# An antibody Fv against a bacterial M19 peptidase

A proline in a surface loop marks this site on a bacterial M19 peptidase, with several side chains of the antibody's light chain gathered around it. Nearby lie a mostly nonpolar patch and a rim of charged residues. All structures and binding effects described here are computed, and none has been measured.

Target sequence: MDRLGMILDVTHLSDECFWQALDIHQGTVWASHSNCRALVPDPRQFDDDQIKGLIARGGVMGAALDAWMMVPGWTRGKTTPQEMGLKLEVICDHIDHVCQLAGNALHSGIGTDLDGGYGIEQTPEDLDTIADLARIPAMLGKRGYKEEDIANIMHGNYLRLLREAWAE

Starting Fv: VH: EVQLVESGGGLVQPGGSLRLSCAASGYTISDEDTHWVRQAPGKGLEWVARVLDEVDYKSYNQKFKGRFTLSVDNSKNTAYLQMNSLRAEDTAVYYCARGQLDWWGQGTLVTVSS VL: DIQMTQSPSSLSASVGDRVTITCRSSQSLQVLSFVNLVHWYQQKPGKAPKLLIYTAKLLDSGVPSRFSGSGSGTDFTLTISSLQPEDFATYFCSQMLKDPWTFGQGTKVEIK

In silico complex, binder last:
């Protein structure tokens, strides 16, 4: 498996299966859309030890834009973005958490499952189209991220994983 | 419409076992947390356990020392609480509830008595 | 476990009175600078609890506007601005930050 250049996506794994998969798979690992359990205390998100495990493997955690994964206390089918006050900038809190655990900006990215069957009522109130994602770099800049770090978060970290997987 | 219906309560002797059922309708049970919360007569609310079947997550209040076990049968859209080694202090109304405890069943009474 | 301490344990009030119930947690329940993982419930005898307020301040669907919630961190308040006959019940706060989820002891609101 590892010798075939496959990328293991650990998204949706149970906690036990996450650690078993990391133990078995020696190649590239990635979470395509998972957020931080420290901010959203839900078993679908990764706890700090899981995030550190992914970081230790050189992996990247793609921050999810599904509202129920960004903010806790969300009831699917009931809660609205306006009612909760959920804004796109909350994604930066999840990105910050990963980067602080890593001590760098090499292990966080933007999640790739934006069209996973949810509409605008299941995303931040200020995210109407994919074009709204272009505001994230400025939000990261206001938090003190440098241009190189922002470029890595927005696409460079993902490209690094692909190059590593193809070299195998 | 969302609905949760508990069943399986009744009278049982100390040391006995019961299995409680929480039949869900109006949503897919594996997509949301299902909680069990109990209330002894004249007392407050006590969280027992939760399951999120989507990620095979189960969490139990340690107070029950492994005597209770959760399971989900997706074909029946039903969650179960298996209660073993029952004691008199387990006498309570047992509720199941969804997600953020935003929707509750009517409860089922468990009486543990000689 | 996170302890939830309600005050008072009971109170007597008349229709039209303003009622305030407090809940204090043993550790902060705030996440993301704007979310507090505290819910408030109403329970009438022989009935299941009913959600009133979620995340400290948001009213659940269909809950009358005389109910409001406030607070952050460790200190939370449920207010009924003008008590109605149907509001005589027991009220609970609960935390959703950490398993096991825990409830306050309850506050019984009775007719004076």
């Amino acid at each position: 498996m590892d010798r075939l250049g496959m990328i293991l996506d650990v998204t949706h794994l149970s906690d036990e299966c996450f650690w078993q998969a990391l133990d078995i798979h020696q190649g590239t690992v990635w979470a395509s859309h998972s957020n931080c359990r420290a901010l959203v205390p839900d078993p679908r998100q990764f706890d700090d030890d899981q995030i550190k495990g992914l970081i230790a493997r050189g992996g990247v955690m793609g921050a999810a834009l599904d509202a129920w994964m960004m903010v806790p206390g969300w009831t699917r089918g009931k809660t609205t973005p306006q009612e909760m006050g959920l804004k796109l900038e909350v994604i930066c809190d999840h990105i910050d958490h990963v980067c602080q655990l890593a001590g760098n900006a090499l292990h966080s990215g933007i999640g790739t499952d934006l069209d996973g069957g949810y509409g605008i009522e299941q995303t931040p109130e200020d995210l109407d189209t994919i074009a709204d994602l272009a505001r994230i770099p400025a939000m990261l800049g206001k938090r003190g991220y440098k241009e190189e770090d922002i470029a890595n978060i927005m696409h460079g970290n993902y490209l690094r994983l692909l190059r590593e997987a193809w070299a195998e | 419409e969302v609905q949760l219906v508990e069943s399986g309560g009744g009278l049982v002797q100390p040391g006995g076992s019961l299995r409680l059922s929480c039949a869900a309708s109006g949503y897919t049970i594996s997509d949301e947390d299902t909680h069990w919360v109990r209330q002894a007569p004249g007392k407050g609310l006590e969280w027992v356990a939760r399951v999120l079947d989507e990620v095979d997550y189960k969490s139990y209040n340690q107070k029950f020392k492994g005597r209770f076990t959760l399971s989900v049968d997706n074909s029946k859209n039903t969650a179960y609480l298996q209660m073993n080694s029952l004691r008199a202090e387990d006498t309570a109304v047992y509720y199941c509830a969804r997600g953020q405890l935003d929707w509750w069943g009517q409860g089922t009474l468990v009486t543990v008595s000689s | 476990d996170i302890q939830m301490t309600q005050s008072p344990s009971s109170l007597s009030a008349s229709v039209g009175d303003r009622v305030t119930i407090t809940c204090r947690s043993s550790q902060s329940l705030q996440v993301l600078s704007f979310v507090n993982l505290v819910h408030w419930y109403q329970q009438k005898p022989g009935k299941a609890p009913k959600l009133l307020i979620y995340t400290a301040k948001l009213l659940d669907s269909g809950v009358p506007s005389r109910f409001s919630g406030s607070g952050s961190g460790t200190d939370f308040t449920l207010t009924i601005s003008s008590l109605q006959p149907e509001d005589f019940a027991t009220y609970f706060c609960s935390q959703m930050l950490k398993d096991p989820w825990t409830f306050g002891q309850g506050t019984k609101v009775e007719i004076k």

Numbering runs sequentially along each chain rather than following an antibody scheme. Binder residues are marked HC (heavy chain) or LC (light chain), and unmarked residues belong to the target.

In the starting model, CDR-L1 covers that proline, P72, and reaches P41 and the patch around V71 and V90. CDR-H2 rests on P43 and R44, while acidic binder residues pair with R76 and K78. Each mutant is built on the running best and compared with it.

## CDR-H1 and CDR-L1

HC E32M/LC L32I is predicted to weaken binding sharply. In the starting design, HC E32 forms a salt bridge with R76, and LC L32 sits against L39, V71, V90 and D93. The mutant cannot be placed reliably on the target, so its contacts are unknown. Methionine has no charge to offer R76, and isoleucine branches closer to the backbone than leucine. Either could matter, and this pair does not separate them.

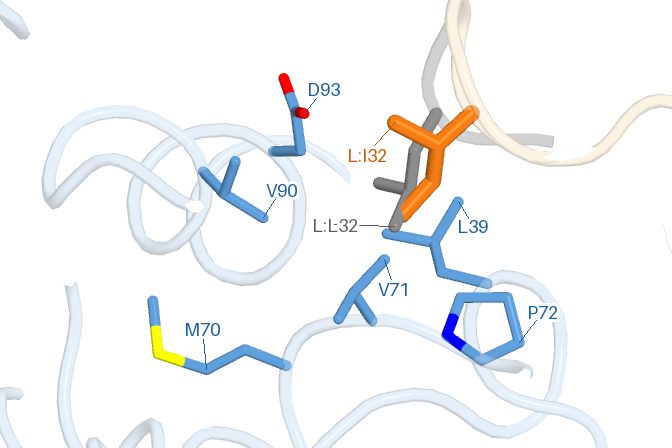
LC L32I beside L39, M70, V71, P72, V90 and D93, with the old side chain in gray, the new one in orange and target residues in blue. Dashes in these pictures mark polar contacts in a single prediction; only those that persist from model to model count as bonds in the text.

HC E32Q/LC L37Y is also expected to reduce affinity greatly, and again no trustworthy complex emerges. Glutamine keeps the shape of HC E32 but lacks the charge that pairs with R76. Tyrosine puts a large ring where LC L37 lies against P41 and P72. Lost attraction and crowding are both plausible causes. The starting design remains the running best.

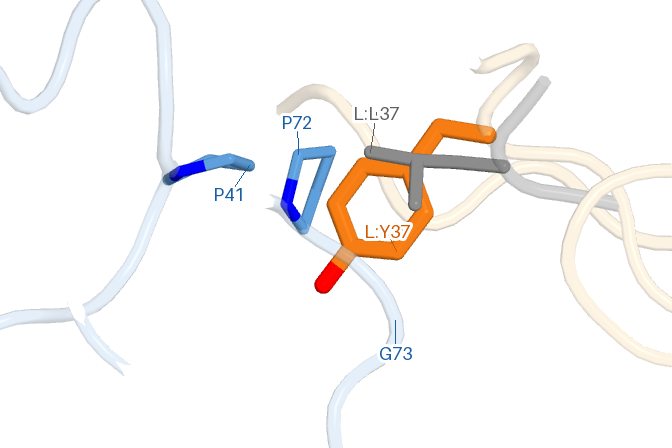
LC L37Y with the target's P41, P72 and G73.

## Around E83 and R44

With LC L58N, predicted binding is improved. The CDR-L2 leucine leans on the helical residues E83 and M84, whereas asparagine only grazes them. Less contact does not by itself explain a gain, though a small polar amide may be a better neighbor for the charged E83. This mutant becomes the running best.

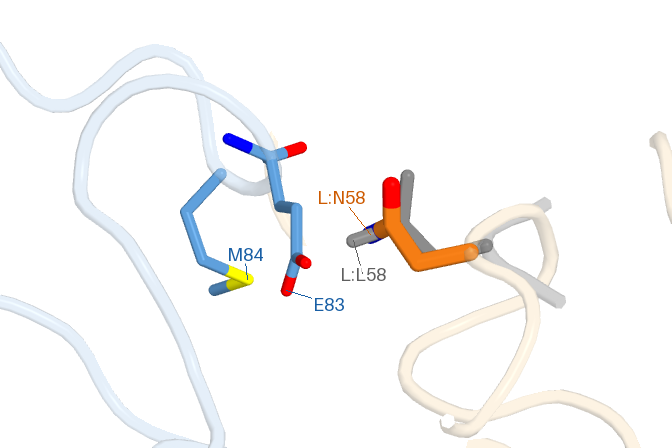
LC L58N next to the target's E83 and M84.

HC V55N leaves predicted binding essentially unchanged. Valine at this CDR-H2 position touches H12, P43 and R44, and asparagine retains only P43. HC D56 also comes close to E16, a pairing of like charges. Both changes look unfavorable, so the contacts do not account for the even result, which suggests some tolerance here. The swap is not kept.

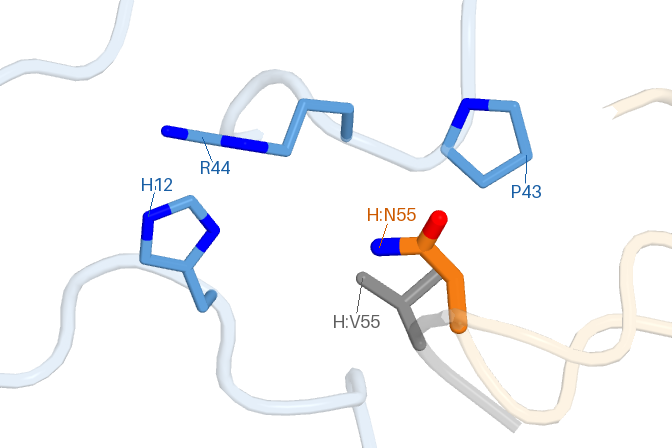
HC V55N with the target's H12, P43 and R44.

LC V31L/Y54F is predicted to strengthen binding. In CDR-L1, valine reaches only P72, while the longer leucine spans P41 and P72, whose rings offer good nonpolar surfaces. At framework position LC 54, phenylalanine stays against T79 but gives up the tyrosine's hydrogen bond to E83. The added proline contact is an appealing explanation, although neither swap is tested alone. The pair evidently does well without that hydrogen bond, and both swaps enter the running best.

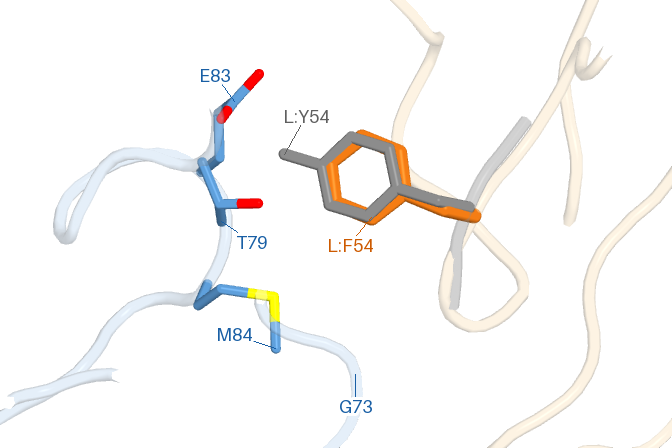
LC Y54F among the target's G73, T79, E83 and M84.

## CDR-L1 and its neighboring loops

LC F34L scores below the running best. The phenylalanine ring lies on V71 and V90, beside LC L32. Leucine loses V90 and merely brushes V71, M84 and G85. Since both side chains are hydrophobic, the likely difference is that the ring has the reach and breadth to cover this patch. Phenylalanine stays.

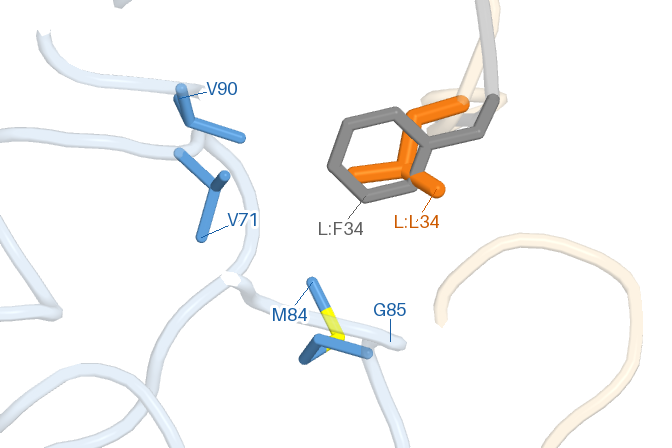
LC F34L with the target's V71, M84, G85 and V90.

LC S33N/M96S is expected to enhance affinity. Neither serine nor asparagine at LC 33 holds a consistent contact with the target, and LC 96, in CDR-L3, only skims P41 as either methionine or serine. The visible gains are over in CDR-H2, where HC L52 and HC V55 now press against R44 and HC E54 forms a salt bridge with it. The swaps may act indirectly, by adjusting loop shape or the way the Fv sits, and neither can be credited alone. Both are carried forward.

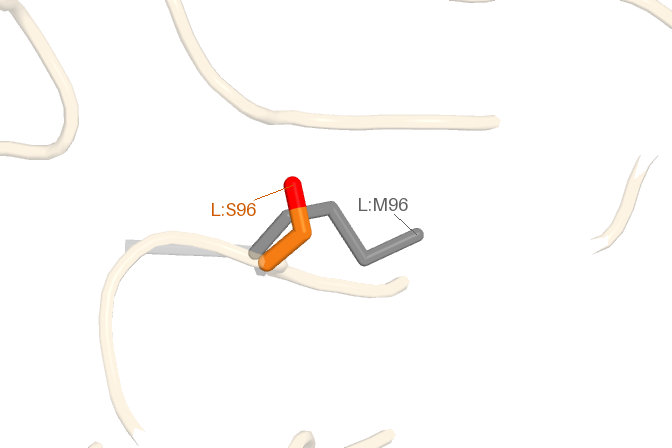
LC M96S, with no target residue near enough to be drawn.

## The heavy chain at R44 and K78

For HC V55E/LC L31V, predicted binding is reduced. Glutamate at HC 55 touches P43 and R44 as valine does, but forms no salt bridge with the arginine. Meanwhile, HC E54 loses its own salt bridge to R44, and HC L52 loses contact with that residue. Returning LC 31 to valine also gives up P41. The result fits a preference for leucine at LC 31, but the disturbance around R44 could equally be responsible. Neither swap is kept.

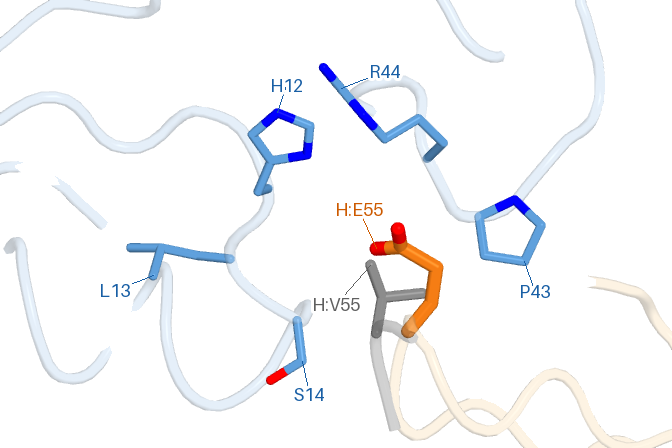
HC V55E with the target's H12, L13, S14, P43 and R44.

HC D31Y/Q100F is predicted to diminish binding. At this stage HC D31 is only just within reach of R44 and R76, and the tyrosine makes backbone hydrogen bonds with both. In CDR-H3, phenylalanine rests on G73 as glutamine does, so its ring finds no new partner. HC D102 loses its salt bridge to K78, although the like-charge approach of HC R98 to K78 disappears too. Removing an acid near two arginines or adding bulk may outweigh the new hydrogen bonds, but the contacts do not settle the cause. The running best stands.

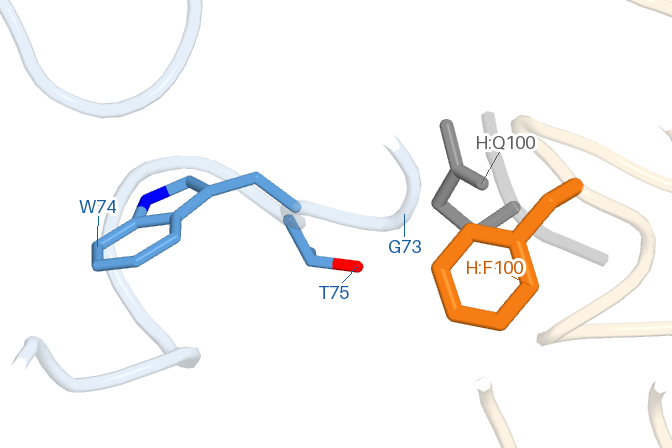
HC Q100F beside the target's G73, W74 and T75.

## The V71 patch and the P41/P72 pair

LC L32W is expected to reduce affinity severely. Leucine nestles among L39, V71, V90 and D93, whereas the tryptophan mutant has no dependable binding orientation. The indole is probably too large for the space between these loop and helix residues.

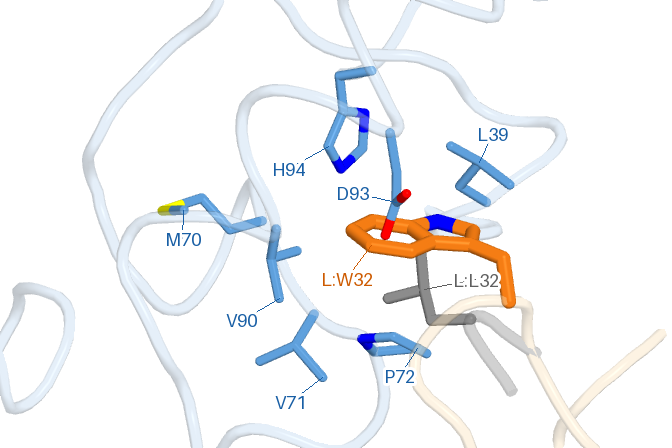
LC L32W, overlaid on the earlier design's pose, with the target's L39, M70, V71, P72, V90, D93 and H94.

LC L32I, this time alone, scores far below the running best. The same leucine contacts are at stake, and the model again cannot settle on a complex. Isoleucine matches leucine in size and hydrophobicity, so the position appears to select for shape, with a branch next to the backbone fitting poorly. This swap could also be enough to explain the earlier HC E32M/LC L32I result, which therefore says little about HC E32. Leucine is retained.

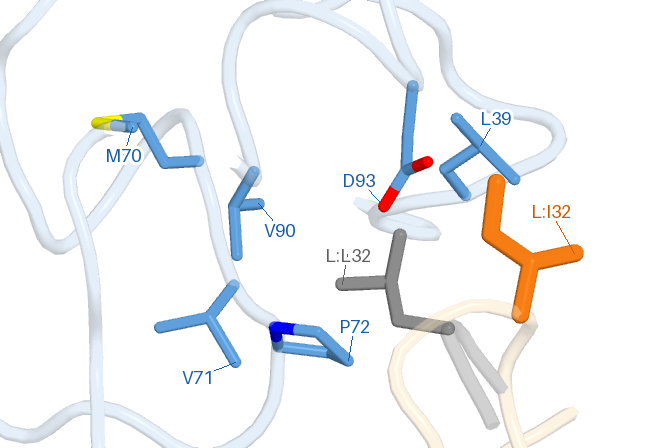
LC L32I, overlaid on the earlier design's pose, with the target's L39, M70, V71, P72, V90 and D93.

LC L37I is predicted to weaken binding. Leucine bridges P41 and P72, while isoleucine holds only P72. Farther away, HC L52 and HC E54 lose their contacts with R44, and HC R98 moves away from K78. A small change in branching may thus shift how the whole Fv is seated. The swap is dropped.

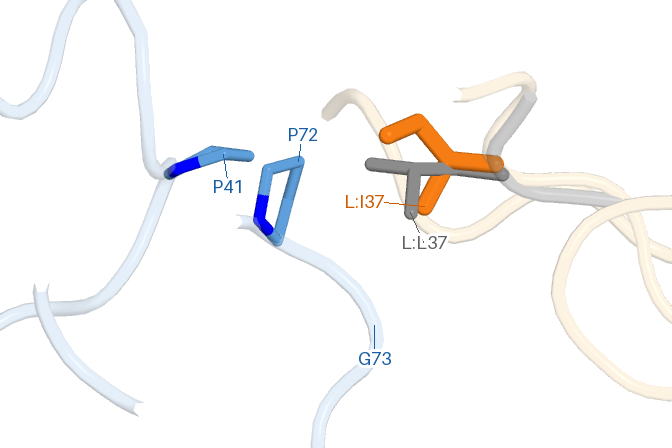
LC L37I with the target's P41, P72 and G73.

## Around P43 and the G73 loop

Predicted binding is about the same with HC Y57F/D102E. Phenylalanine lies on P43 just as tyrosine does, suggesting that the hydroxyl adds little. The longer glutamate at HC 102 trades the K78 salt bridge for contact with T75, and HC R98 no longer crowds K78. These effects may cancel, or the salt bridge may contribute little. The running best does not change.

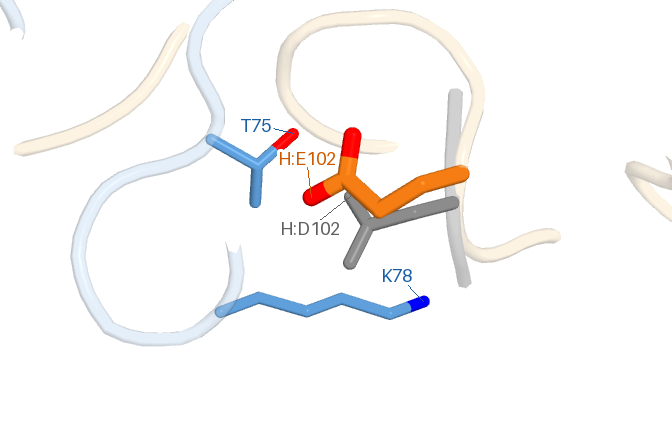
HC D102E with the target's T75 and K78.

LC L37Y/T55V is predicted to diminish binding drastically, and its position on the target is unresolved. Tyrosine replaces the leucine across P41 and P72, and valine removes the hydroxyl from a CDR-L2 threonine that touches G73 and M84. Both mutants containing LC L37Y fare very poorly, which points toward crowding at the prolines. Each includes a second swap, however, so this remains an inference. Neither swap is adopted.

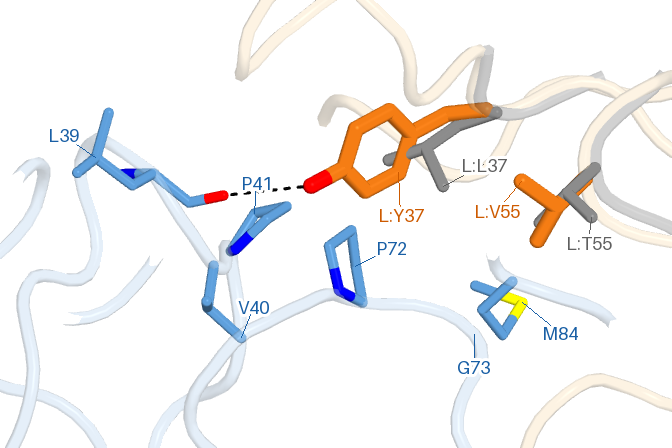
LC L37Y/T55V with the target's L39, V40, P41, P72, G73 and M84.

## The whole interface

The best design overall carries LC V31L/S33N/Y54F/L58N/M96S with the original heavy chain. It is predicted to bind far more strongly than the starting design, although its modelled interface is only moderately certain.

Final Fv: VH: EVQLVESGGGLVQPGGSLRLSCAASGYTISDEDTHWVRQAPGKGLEWVARVLDEVDYKSYNQKFKGRFTLSVDNSKNTAYLQMNSLRAEDTAVYYCARGQLDWWGQGTLVTVSS VL: DIQMTQSPSSLSASVGDRVTITCRSSQSLQLLNFVNLVHWYQQKPGKAPKLLIFTAKNLDSGVPSRFSGSGSGTDFTLTISSLQPEDFATYFCSQSLKDPWTFGQGTKVEIK

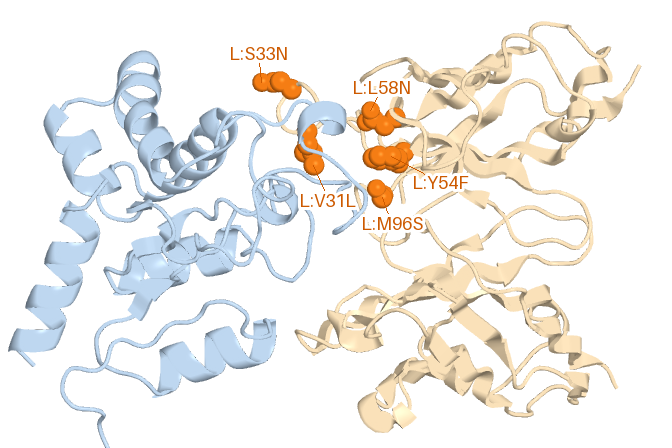
The final complex, with the target in pale blue, the binder in pale orange and side chains that differ from the start as orange spheres.

The predictions favor a closely fitted, hydrophobic CDR-L1. The clearest preferences come from single swaps: leucine at LC 32 among L39, V71, V90 and D93, phenylalanine at LC 34 over V71 and V90, and leucine at LC 37 across P41 and P72. Leucine at LC 31 covers the same prolines, though its support comes only from paired swaps.

At the edges, the predictions favor a small polar asparagine at LC 58 near E83. They also favor keeping LC F54, LC N33 and LC S96, whose individual contributions are unknown. CDR-H2 appears best left with HC L52, HC V55 and an aromatic HC 57 against the P43/R44 loop, and an acid at HC 54 for R44. The modelled evidence that K78 needs a salt bridge from HC 102 is weaker.

The swaps to avoid, on these predictions, are isoleucine at LC 32 or LC 37, tryptophan at LC 32, leucine at LC 34 and probably tyrosine at LC 37. In this part of the site, the shape of a side chain appears to matter as much as its hydrophobicity.